Shaping a nanobody against a YCII-related domain

The site on this target, a YCII-related domain-containing protein from the Terrabacteria group, mixes charged side chains with nonpolar ones across helices, loops and strand. Covering the leucines and alanines releases water, but covering a charged group or a backbone carbonyl takes away hydrogen bonds that the binder has to replace. The chemical problem is to do both with one surface.

Target sequence: MQFQRLSVVRLMTPDPRPPDGPDDDRIQAEHLAYLASLRDRGLIALNGPVRGGDTPGLRGLTVYTVDADEARALATADPAVRAGWFEVTVDTWWVPSVPVTLGDRADIDVG

Starting nanobody (VHH): QVQLVESGGGLVQPGGSLRLSCAASGFTLSSYIMSWVRQAPGEGFEWVSSIYLDGFTVDGDSAKGRFTTSRDDAKNTLYLQMSNLQPEDTGVYYCATRKPYRNSGEYDSWGQGTQVTVSS

All structures and shifts in binding described here are computed, and none is measured. Residues are numbered sequentially along each chain, not by an antibody scheme.

At the start, the binder's framework Trp47 lies against target Asp69, Glu70 and Ala73. In CDR2, Ser50 and Tyr52 hydrogen-bond to target Glu70, Asp54 forms a salt bridge with target Arg41, and Phe56 and Val58 cover target Leu74. Arg98 of CDR3 also pairs with Glu70. Each step alters the parent, meaning the best design so far. Changed residues always belong to the binder, and the residues they contact belong to the target.

Step 1 is Val58→Ala + Asn103→Arg. Val58 in CDR2 rests on helical Ala73 and Leu74, while Asn103 in CDR3 only grazes Gln4. Under this variant, interaction with the target is predicted to be disfavoured, and the parent stays. Arg103 leans on Gln4, but Ala58 reaches only Leu74. Lost nonpolar cover on the helix may be the cost, though the two changes cannot be separated.

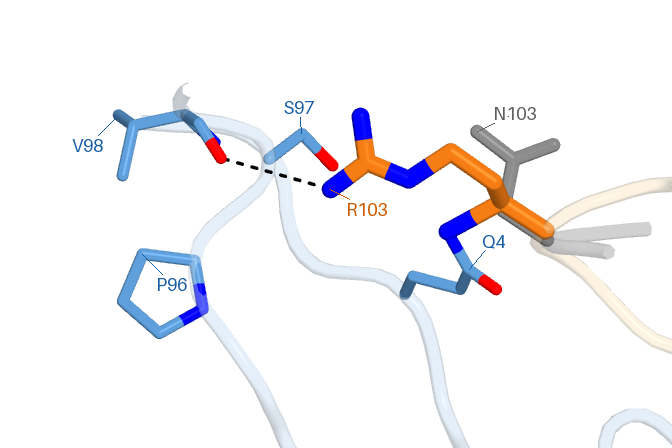
Asn103→Arg near target Gln4, Pro96, Ser97 and Val98, with the old side chain gray, the new one orange and target residues blue. Here and below, any dashes link polar atoms that lie close in one sampled model; only those that persist from model to model count as bonds in the text.

Step 2 is Tyr101→Gly, at a CDR3 position with no lasting contact to the target. Swap in glycine and the nanobody ends up a stronger binder in the prediction, so this becomes the parent. Gly101 has no stable partner either, and contacts do not explain the gain. Removing a bulky ring and freeing the backbone might let the loop settle more easily.

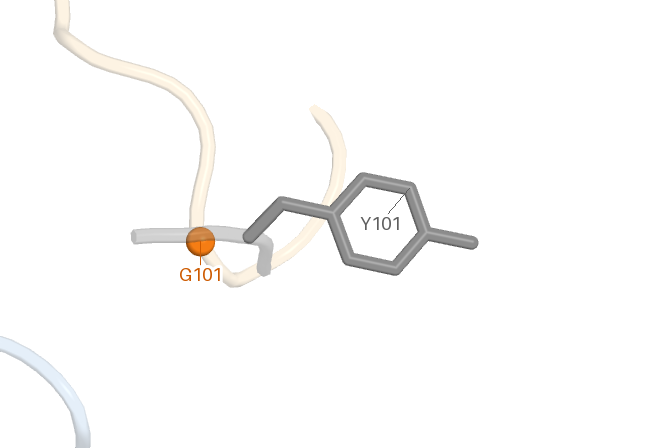
Tyr101→Gly, with no target residue close enough to be drawn.

Step 3 is Ile33→Tyr + Phe56→Tyr. Ile33 in CDR1 has no consistent partner, and Phe56 in CDR2 lies against Arg41. The model gives improved binding to the target, and both changes are carried forward. Tyr33 hydrogen-bonds to the backbone of Arg41 and Gly42 and rests on Leu43. Tyr56 stays on Arg41 and adds a hydrogen bond to Tyr34. Meanwhile, binder Asn103 and Ser104 lose hydrogen bonds to the backbone of Arg5 and Asp67, respectively. Tyrosine probably suits these spots because it offers a ring for packing and a hydroxyl for nearby polar groups, although this step cannot divide the credit.

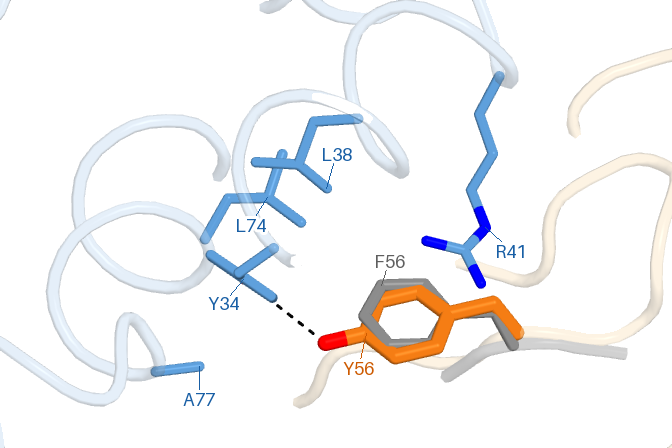
Phe56→Tyr among target Tyr34, Leu38, Arg41, Leu74 and Ala77.

Step 4 is Leu53→Gln + Gly105→Asn + Glu106→Gly. Leu53 in CDR2 makes no regular contact. In CDR3, Gly105 brushes Thr65 and Asp67, and Glu106 forms a salt bridge with Arg5. The combined change is predicted to help binding and becomes the parent. Gln53 just reaches Arg41, Asn105 hydrogen-bonds to the backbone of Arg5, and Gly106 gives up the salt bridge. Binder Tyr33 and Tyr52 now both press on Arg41, and Tyr52 also meets Leu74. Closer seating of these rings may outweigh the lost ion pair, but no single change can be credited.

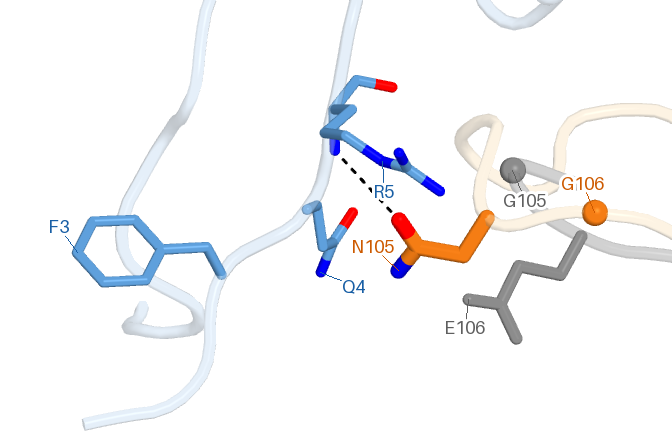
Gly105→Asn + Glu106→Gly beside target Phe3, Gln4 and Arg5.

Step 5 is Asp54→Glu. Asp54 in CDR2 sits against Arg41 and forms a salt bridge with it. With glutamate here, interaction with the target is expected to be strongly disfavoured, and the parent is kept. Glu54 finds no lasting partner, binder Tyr52 slips off Arg41, and binder Asn103 leaves Leu6. The charge is the same, so the likely cause is geometry: an extra methylene moves the carboxylate and makes the side chain more flexible.

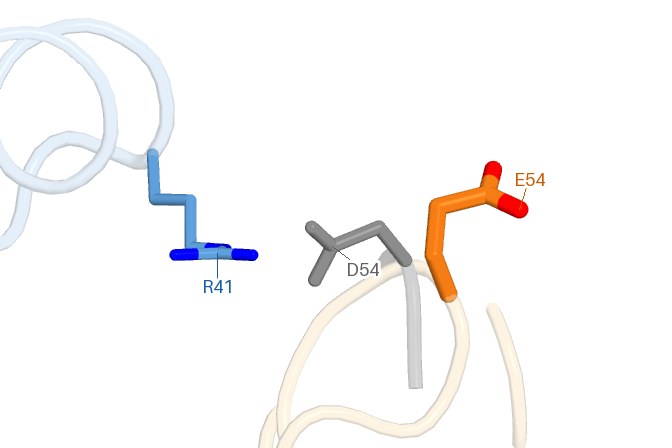
Asp54→Glu next to target Arg41.

Step 6 is Asn103→Leu + Asn105→Asp + Tyr107→Phe, all in CDR3. Asn103 hydrogen-bonds to Gln4 and lies on Gln4 and Leu6, Asn105 bonds to the Arg5 backbone, and Tyr107 skims Glu70. Swap these in and the modelled result is a weaker binder, so they are dropped. Leu103 bonds to Gln4 through its backbone and touches Gln4, Leu6 and Thr65. Asp105 trades the backbone hydrogen bond for packing and a salt bridge with Arg5, and Phe107 loses touch with the target. The contacts give no clear reason for the decline, though an exposed salt bridge often earns little once the cost of shedding water is paid.

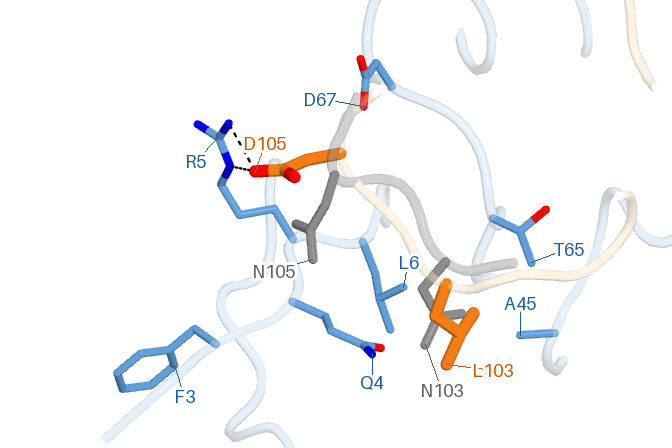
Asn103→Leu + Asn105→Asp near target Gln4, Arg5, Leu6, Thr65 and Asp67.

Step 7 is Tyr33→Glu + Ser35→Tyr + Arg102→Met. Tyr33 bonds to the backbone of Arg41 and Gly42 and covers Arg41 and Leu43. Ser35 in CDR1 lightly touches Glu70, as Arg102 in CDR3 does Thr65. The model reports severely impaired binding, and the parent stands. The variant cannot be placed reliably, so its contacts are unknown. A carboxylate cannot donate a hydrogen bond as the tyrosine hydroxyl can, and a ring at position 35 may crowd the interface, but either explanation is conjecture.

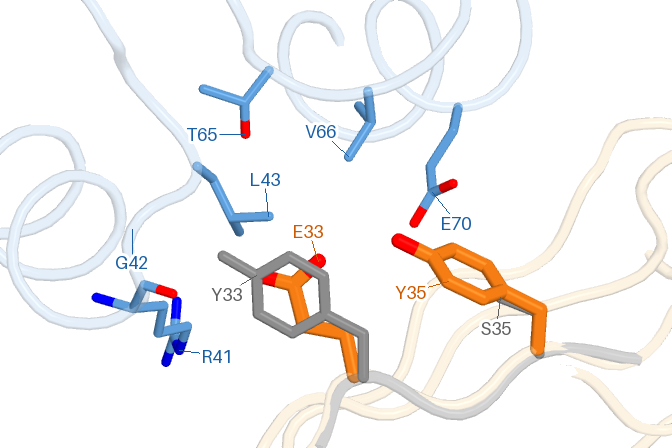
Tyr33→Glu + Ser35→Tyr laid onto the parent's pose, near target Arg41, Gly42, Leu43 and Glu70.

Step 8 is Tyr33→Ser alone, at the ring that spans Arg41, Gly42 and Leu43. The change is predicted to hurt binding and is not kept. Ser33 makes no stable contact. Across the interface, binder Asn103 stops packing against Gln4 and Leu6, and Asn105 loses its bond to Arg5. Serine has a hydroxyl but apparently lacks the reach and surface to use it here.

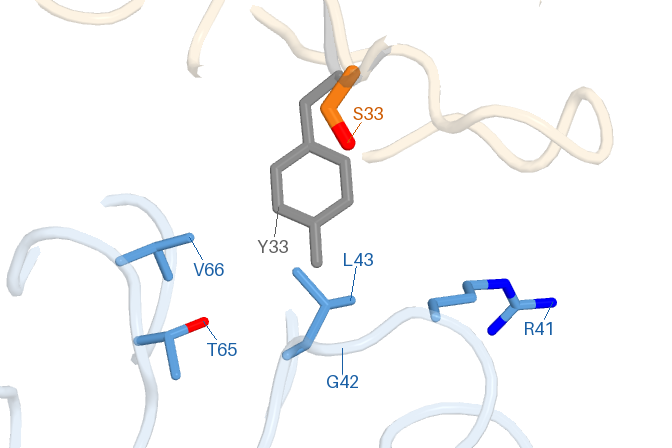
Tyr33→Ser facing target Arg41, Gly42 and Leu43.

Step 9 is Tyr33→Leu + Ser50→Ile + Tyr107→Ser. Tyr33 holds the stretch from Arg41 to Leu43, Ser50 in CDR2 hydrogen-bonds to Glu70, and Tyr107 is at the edge of that same glutamate. Under this variant, the computed interaction is heavily disfavoured, and the parent remains. No trustworthy pose emerges. Ile50 would put hydrocarbon where a carboxylate had a donor, and Leu33 has neither ring nor hydroxyl, so both could contribute.

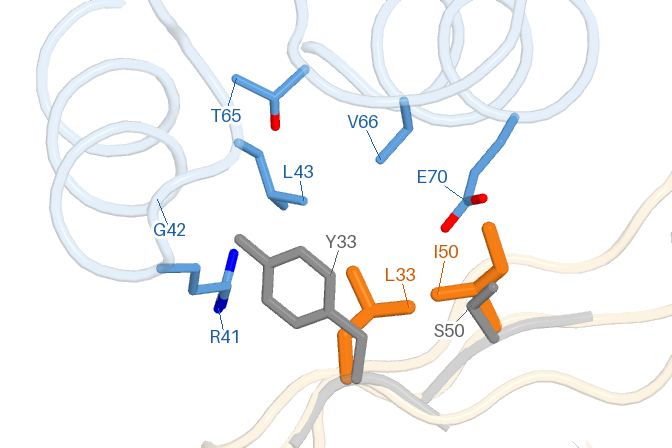
Tyr33→Leu + Ser50→Ile laid onto the parent's pose, near target Arg41, Leu43 and Glu70.

Step 10 is Ser104→Asn. This CDR3 serine makes backbone-to-backbone hydrogen bonds with Arg5 and Thr65, lies against Val66 and Asp67, and also hydrogen-bonds to Asp67. Swap in asparagine and the nanobody is predicted to bind much like the parent, which is retained. Asn104 reproduces all these contacts, although neighbouring Asn105 loses its bond to the Arg5 backbone. Much of the grip here comes from the main chain, which probably explains why another small polar residue serves.

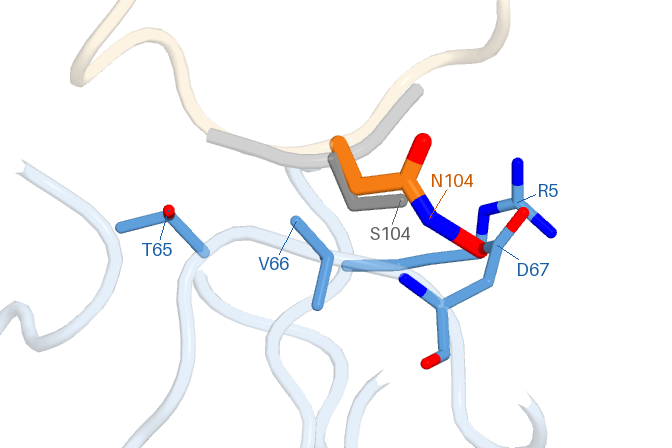
Ser104→Asn among target Arg5, Thr65, Val66 and Asp67.

Step 11 is Tyr33→Asp, replacing the ring on Arg41 and Leu43 and its bonds to the target backbone. The model shows impaired binding, and the change is set aside. Asp33 only brushes Arg41, while binder Asn103 loses its hydrogen bond to Gln4 and its contact with Leu6. A negative charge near an arginine seems a poor substitute for broad coverage.

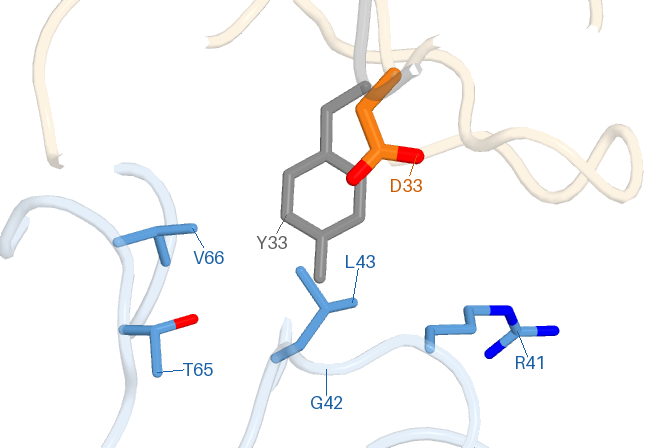
Tyr33→Asp facing target Arg41, Gly42 and Leu43.

Step 12 is Tyr33→Trp, again at the residue lying over Arg41, Gly42 and Leu43. The change is roughly neutral for predicted binding, so the parent keeps its tyrosine. Trp33 rests on Gly42, Leu43 and Val66 without the hydrogen bonds to the backbone. Its wider ring may make up for them, which suggests that a large aromatic surface matters more than the hydroxyl itself.

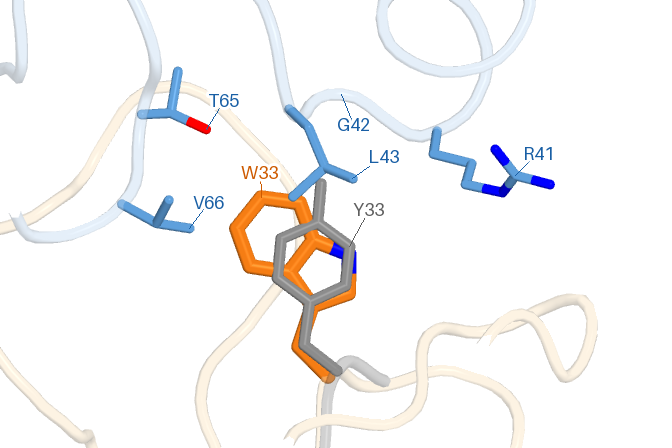
Tyr33→Trp beside target Arg41, Gly42, Leu43 and Val66.

Step 13 is Gln53→Arg, at a CDR2 residue in marginal contact with Arg41. Under this variant, interaction is predicted to be disfavoured, and Gln53 stays. Arg53 holds no contact of its own. Binder Tyr33 loses its packing on Arg41 and its bond to Gly42, and Tyr52 leaves Leu74. A positive charge close to the target's arginine may unsettle the rings around it.

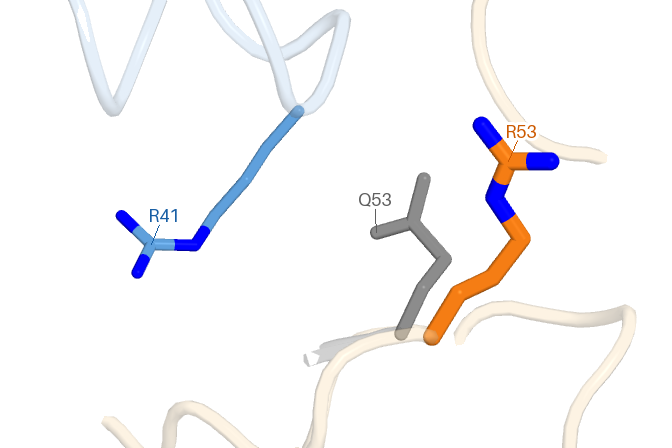
Gln53→Arg near target Arg41.

Step 14 is Tyr52→Arg + Asn105→Thr. Tyr52 in CDR2 lies against Arg41, Leu43 and Leu74 and hydrogen-bonds to Glu70, while Asn105 bonds to the Arg5 backbone. Swap in the pair and the modelled nanobody is a far weaker binder, leaving the parent in place. It adopts a different pose, with Arg52 forming a salt bridge to Asp25 and Thr105 resting on Pro49. An arginine would plausibly fit badly between the leucines and beside Arg41, though the threonine may share the blame.

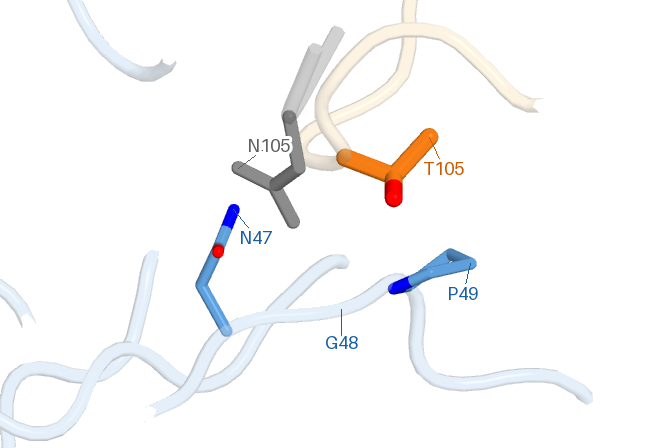
Asn105→Thr near target Asn47, Gly48 and Pro49, with the parent laid onto the new pose.

Step 15 is Tyr33→Ile + Val58→Ala. Tyr33 covers Arg41 and Leu43 and bonds to the nearby backbone, and Val58 sits on Ala73 and Leu74. The model gives greatly impaired binding, and neither change is kept. Ile33 makes only glancing contact with Arg41 and Leu43, and Ala58 again loses Ala73. Thinning the cover on two separate patches probably compounds the cost.

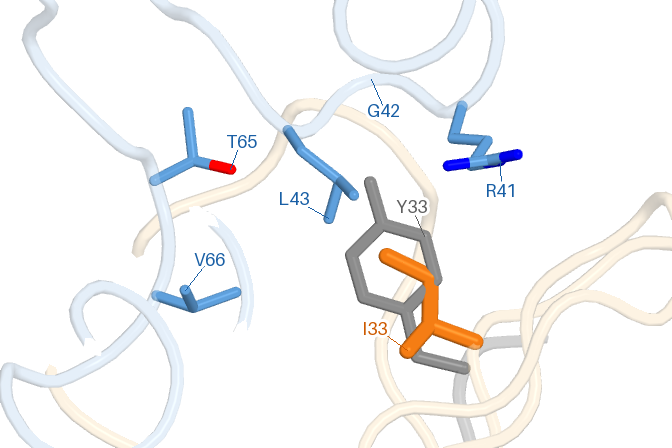
Tyr33→Ile facing target Arg41, Gly42 and Leu43.

Step 16 is Tyr52→Phe + Asn103→Pro. Tyr52 bonds to Glu70 from its seat among Arg41, Leu43 and Leu74, and Asn103 engages Gln4 and Leu6. The paired change is predicted to hurt binding badly and is discarded. The model settles on no dependable arrangement. Phenylalanine lacks the hydroxyl that served Glu70, while proline removes a backbone NH and constrains CDR3 where it meets the target strand. Either could be responsible.

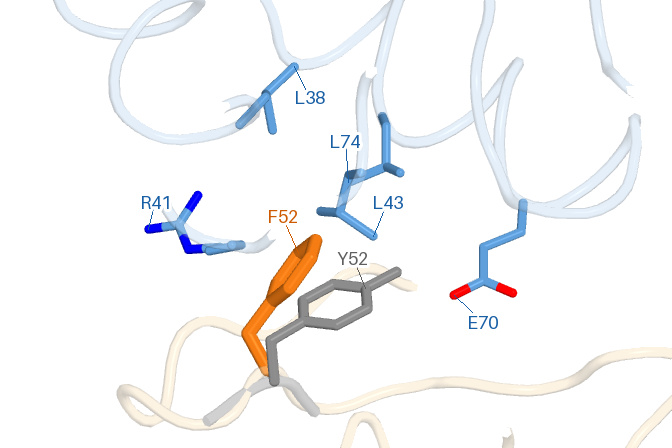
Tyr52→Phe laid onto the parent's pose, among target Leu38, Arg41, Leu43, Glu70 and Leu74.

Step 17 is Ser50→Thr + Tyr52→Gln + Gly101→Ser. Ser50 and Tyr52 both hydrogen-bond to Glu70, Tyr52 also covers Arg41 and the flanking leucines, and Gly101 just meets Gly42 and Thr65. With these changes, predicted interaction is sharply disfavoured, and the parent holds. The pose is too uncertain to read. Threonine and glutamine can still donate hydrogen bonds, so the trouble may be shape: a missing ring at 52, or added bulk at 50 and 101.

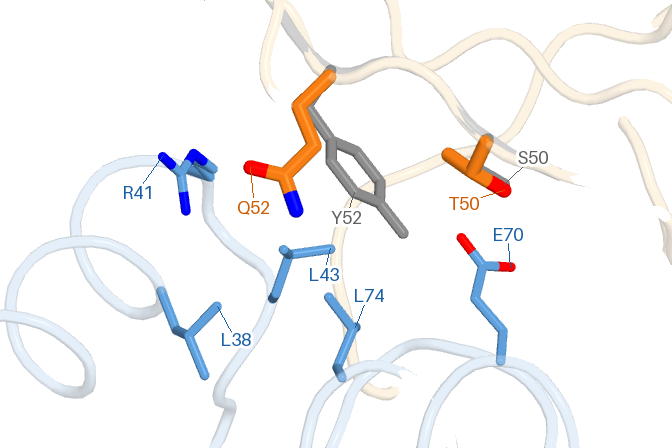
Ser50→Thr + Tyr52→Gln laid onto the parent's pose, near target Arg41, Leu43, Glu70 and Leu74.

Step 18 is Tyr33→Leu + Asn105→Asp. Both old residues hydrogen-bond to target backbone, Tyr33 at Arg41 and Gly42 and Asn105 at Arg5. Swap them out and the computed result is a much weaker binder, which is not carried forward. No credible pose is found. Losing the aromatic ring fits the other results at position 33, but Asp105 also appeared in a variant predicted to be weaker and may add to the loss.

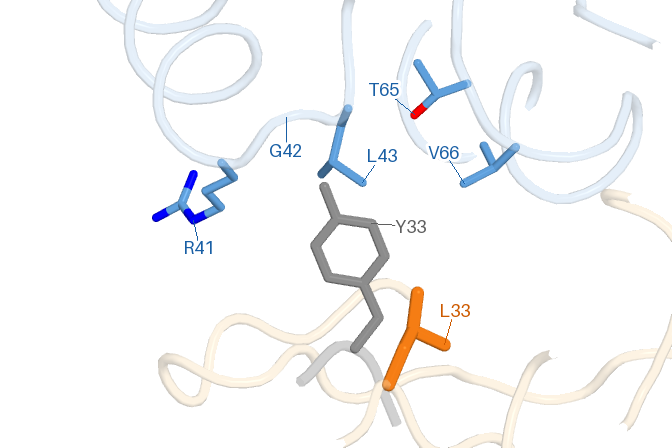
Tyr33→Leu laid onto the parent's pose, facing target Arg41, Gly42 and Leu43.

The best design overall is the one from step 4, carrying Ile33→Tyr + Leu53→Gln + Phe56→Tyr + Tyr101→Gly + Gly105→Asn + Glu106→Gly. It is predicted to bind far better than the start, and its interface is modelled with confidence.

Final sequence: QVQLVESGGGLVQPGGSLRLSCAASGFTLSSYYMSWVRQAPGEGFEWVSSIYQDGYTVDGDSAKGRFTTSRDDAKNTLYLQMSNLQPEDTGVYYCATRKPGRNSNGYDSWGQGTQVTVSS

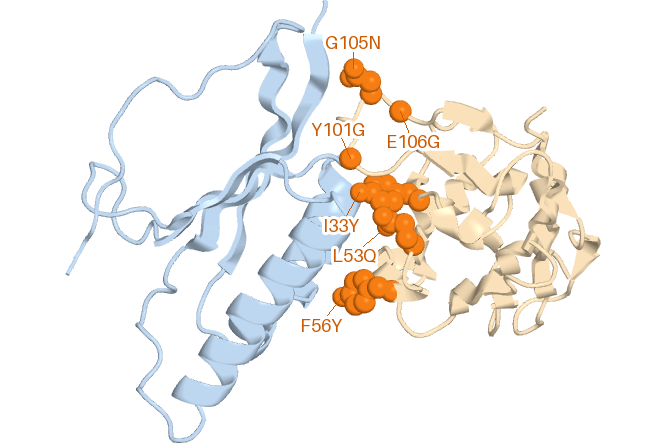
The final complex, with the target pale blue, the binder pale orange and the side chains that differ from the start as orange spheres.

The predictions favour a binder that surrounds target Arg41 and the neighbouring leucines with aromatic rings and a precisely placed acid. Binder position 33 wants tyrosine or tryptophan, and position 54 wants aspartate rather than glutamate. Tyr56 lies on Arg41 and bonds to target Tyr34. Tyr52 and Ser50 supply hydroxyls to target Glu70, while Trp47 and Val58 cover the surrounding helix. Every variant that altered 50, 52 or 58 fared worse, though always with other changes present, and Trp47 was never varied.

In CDR3, the predictions favour glycine over tyrosine at 101 and small polar residues at 103 to 105, facing target Gln4 to Leu6 and Thr65 to Asp67. Position 104 pairs through its backbone and accepts serine or asparagine. The things to avoid are small, aliphatic or acidic side chains at 33, arginine at 53, a longer acid at 54, and the assumption that a salt bridge to target Arg5 will pay for itself.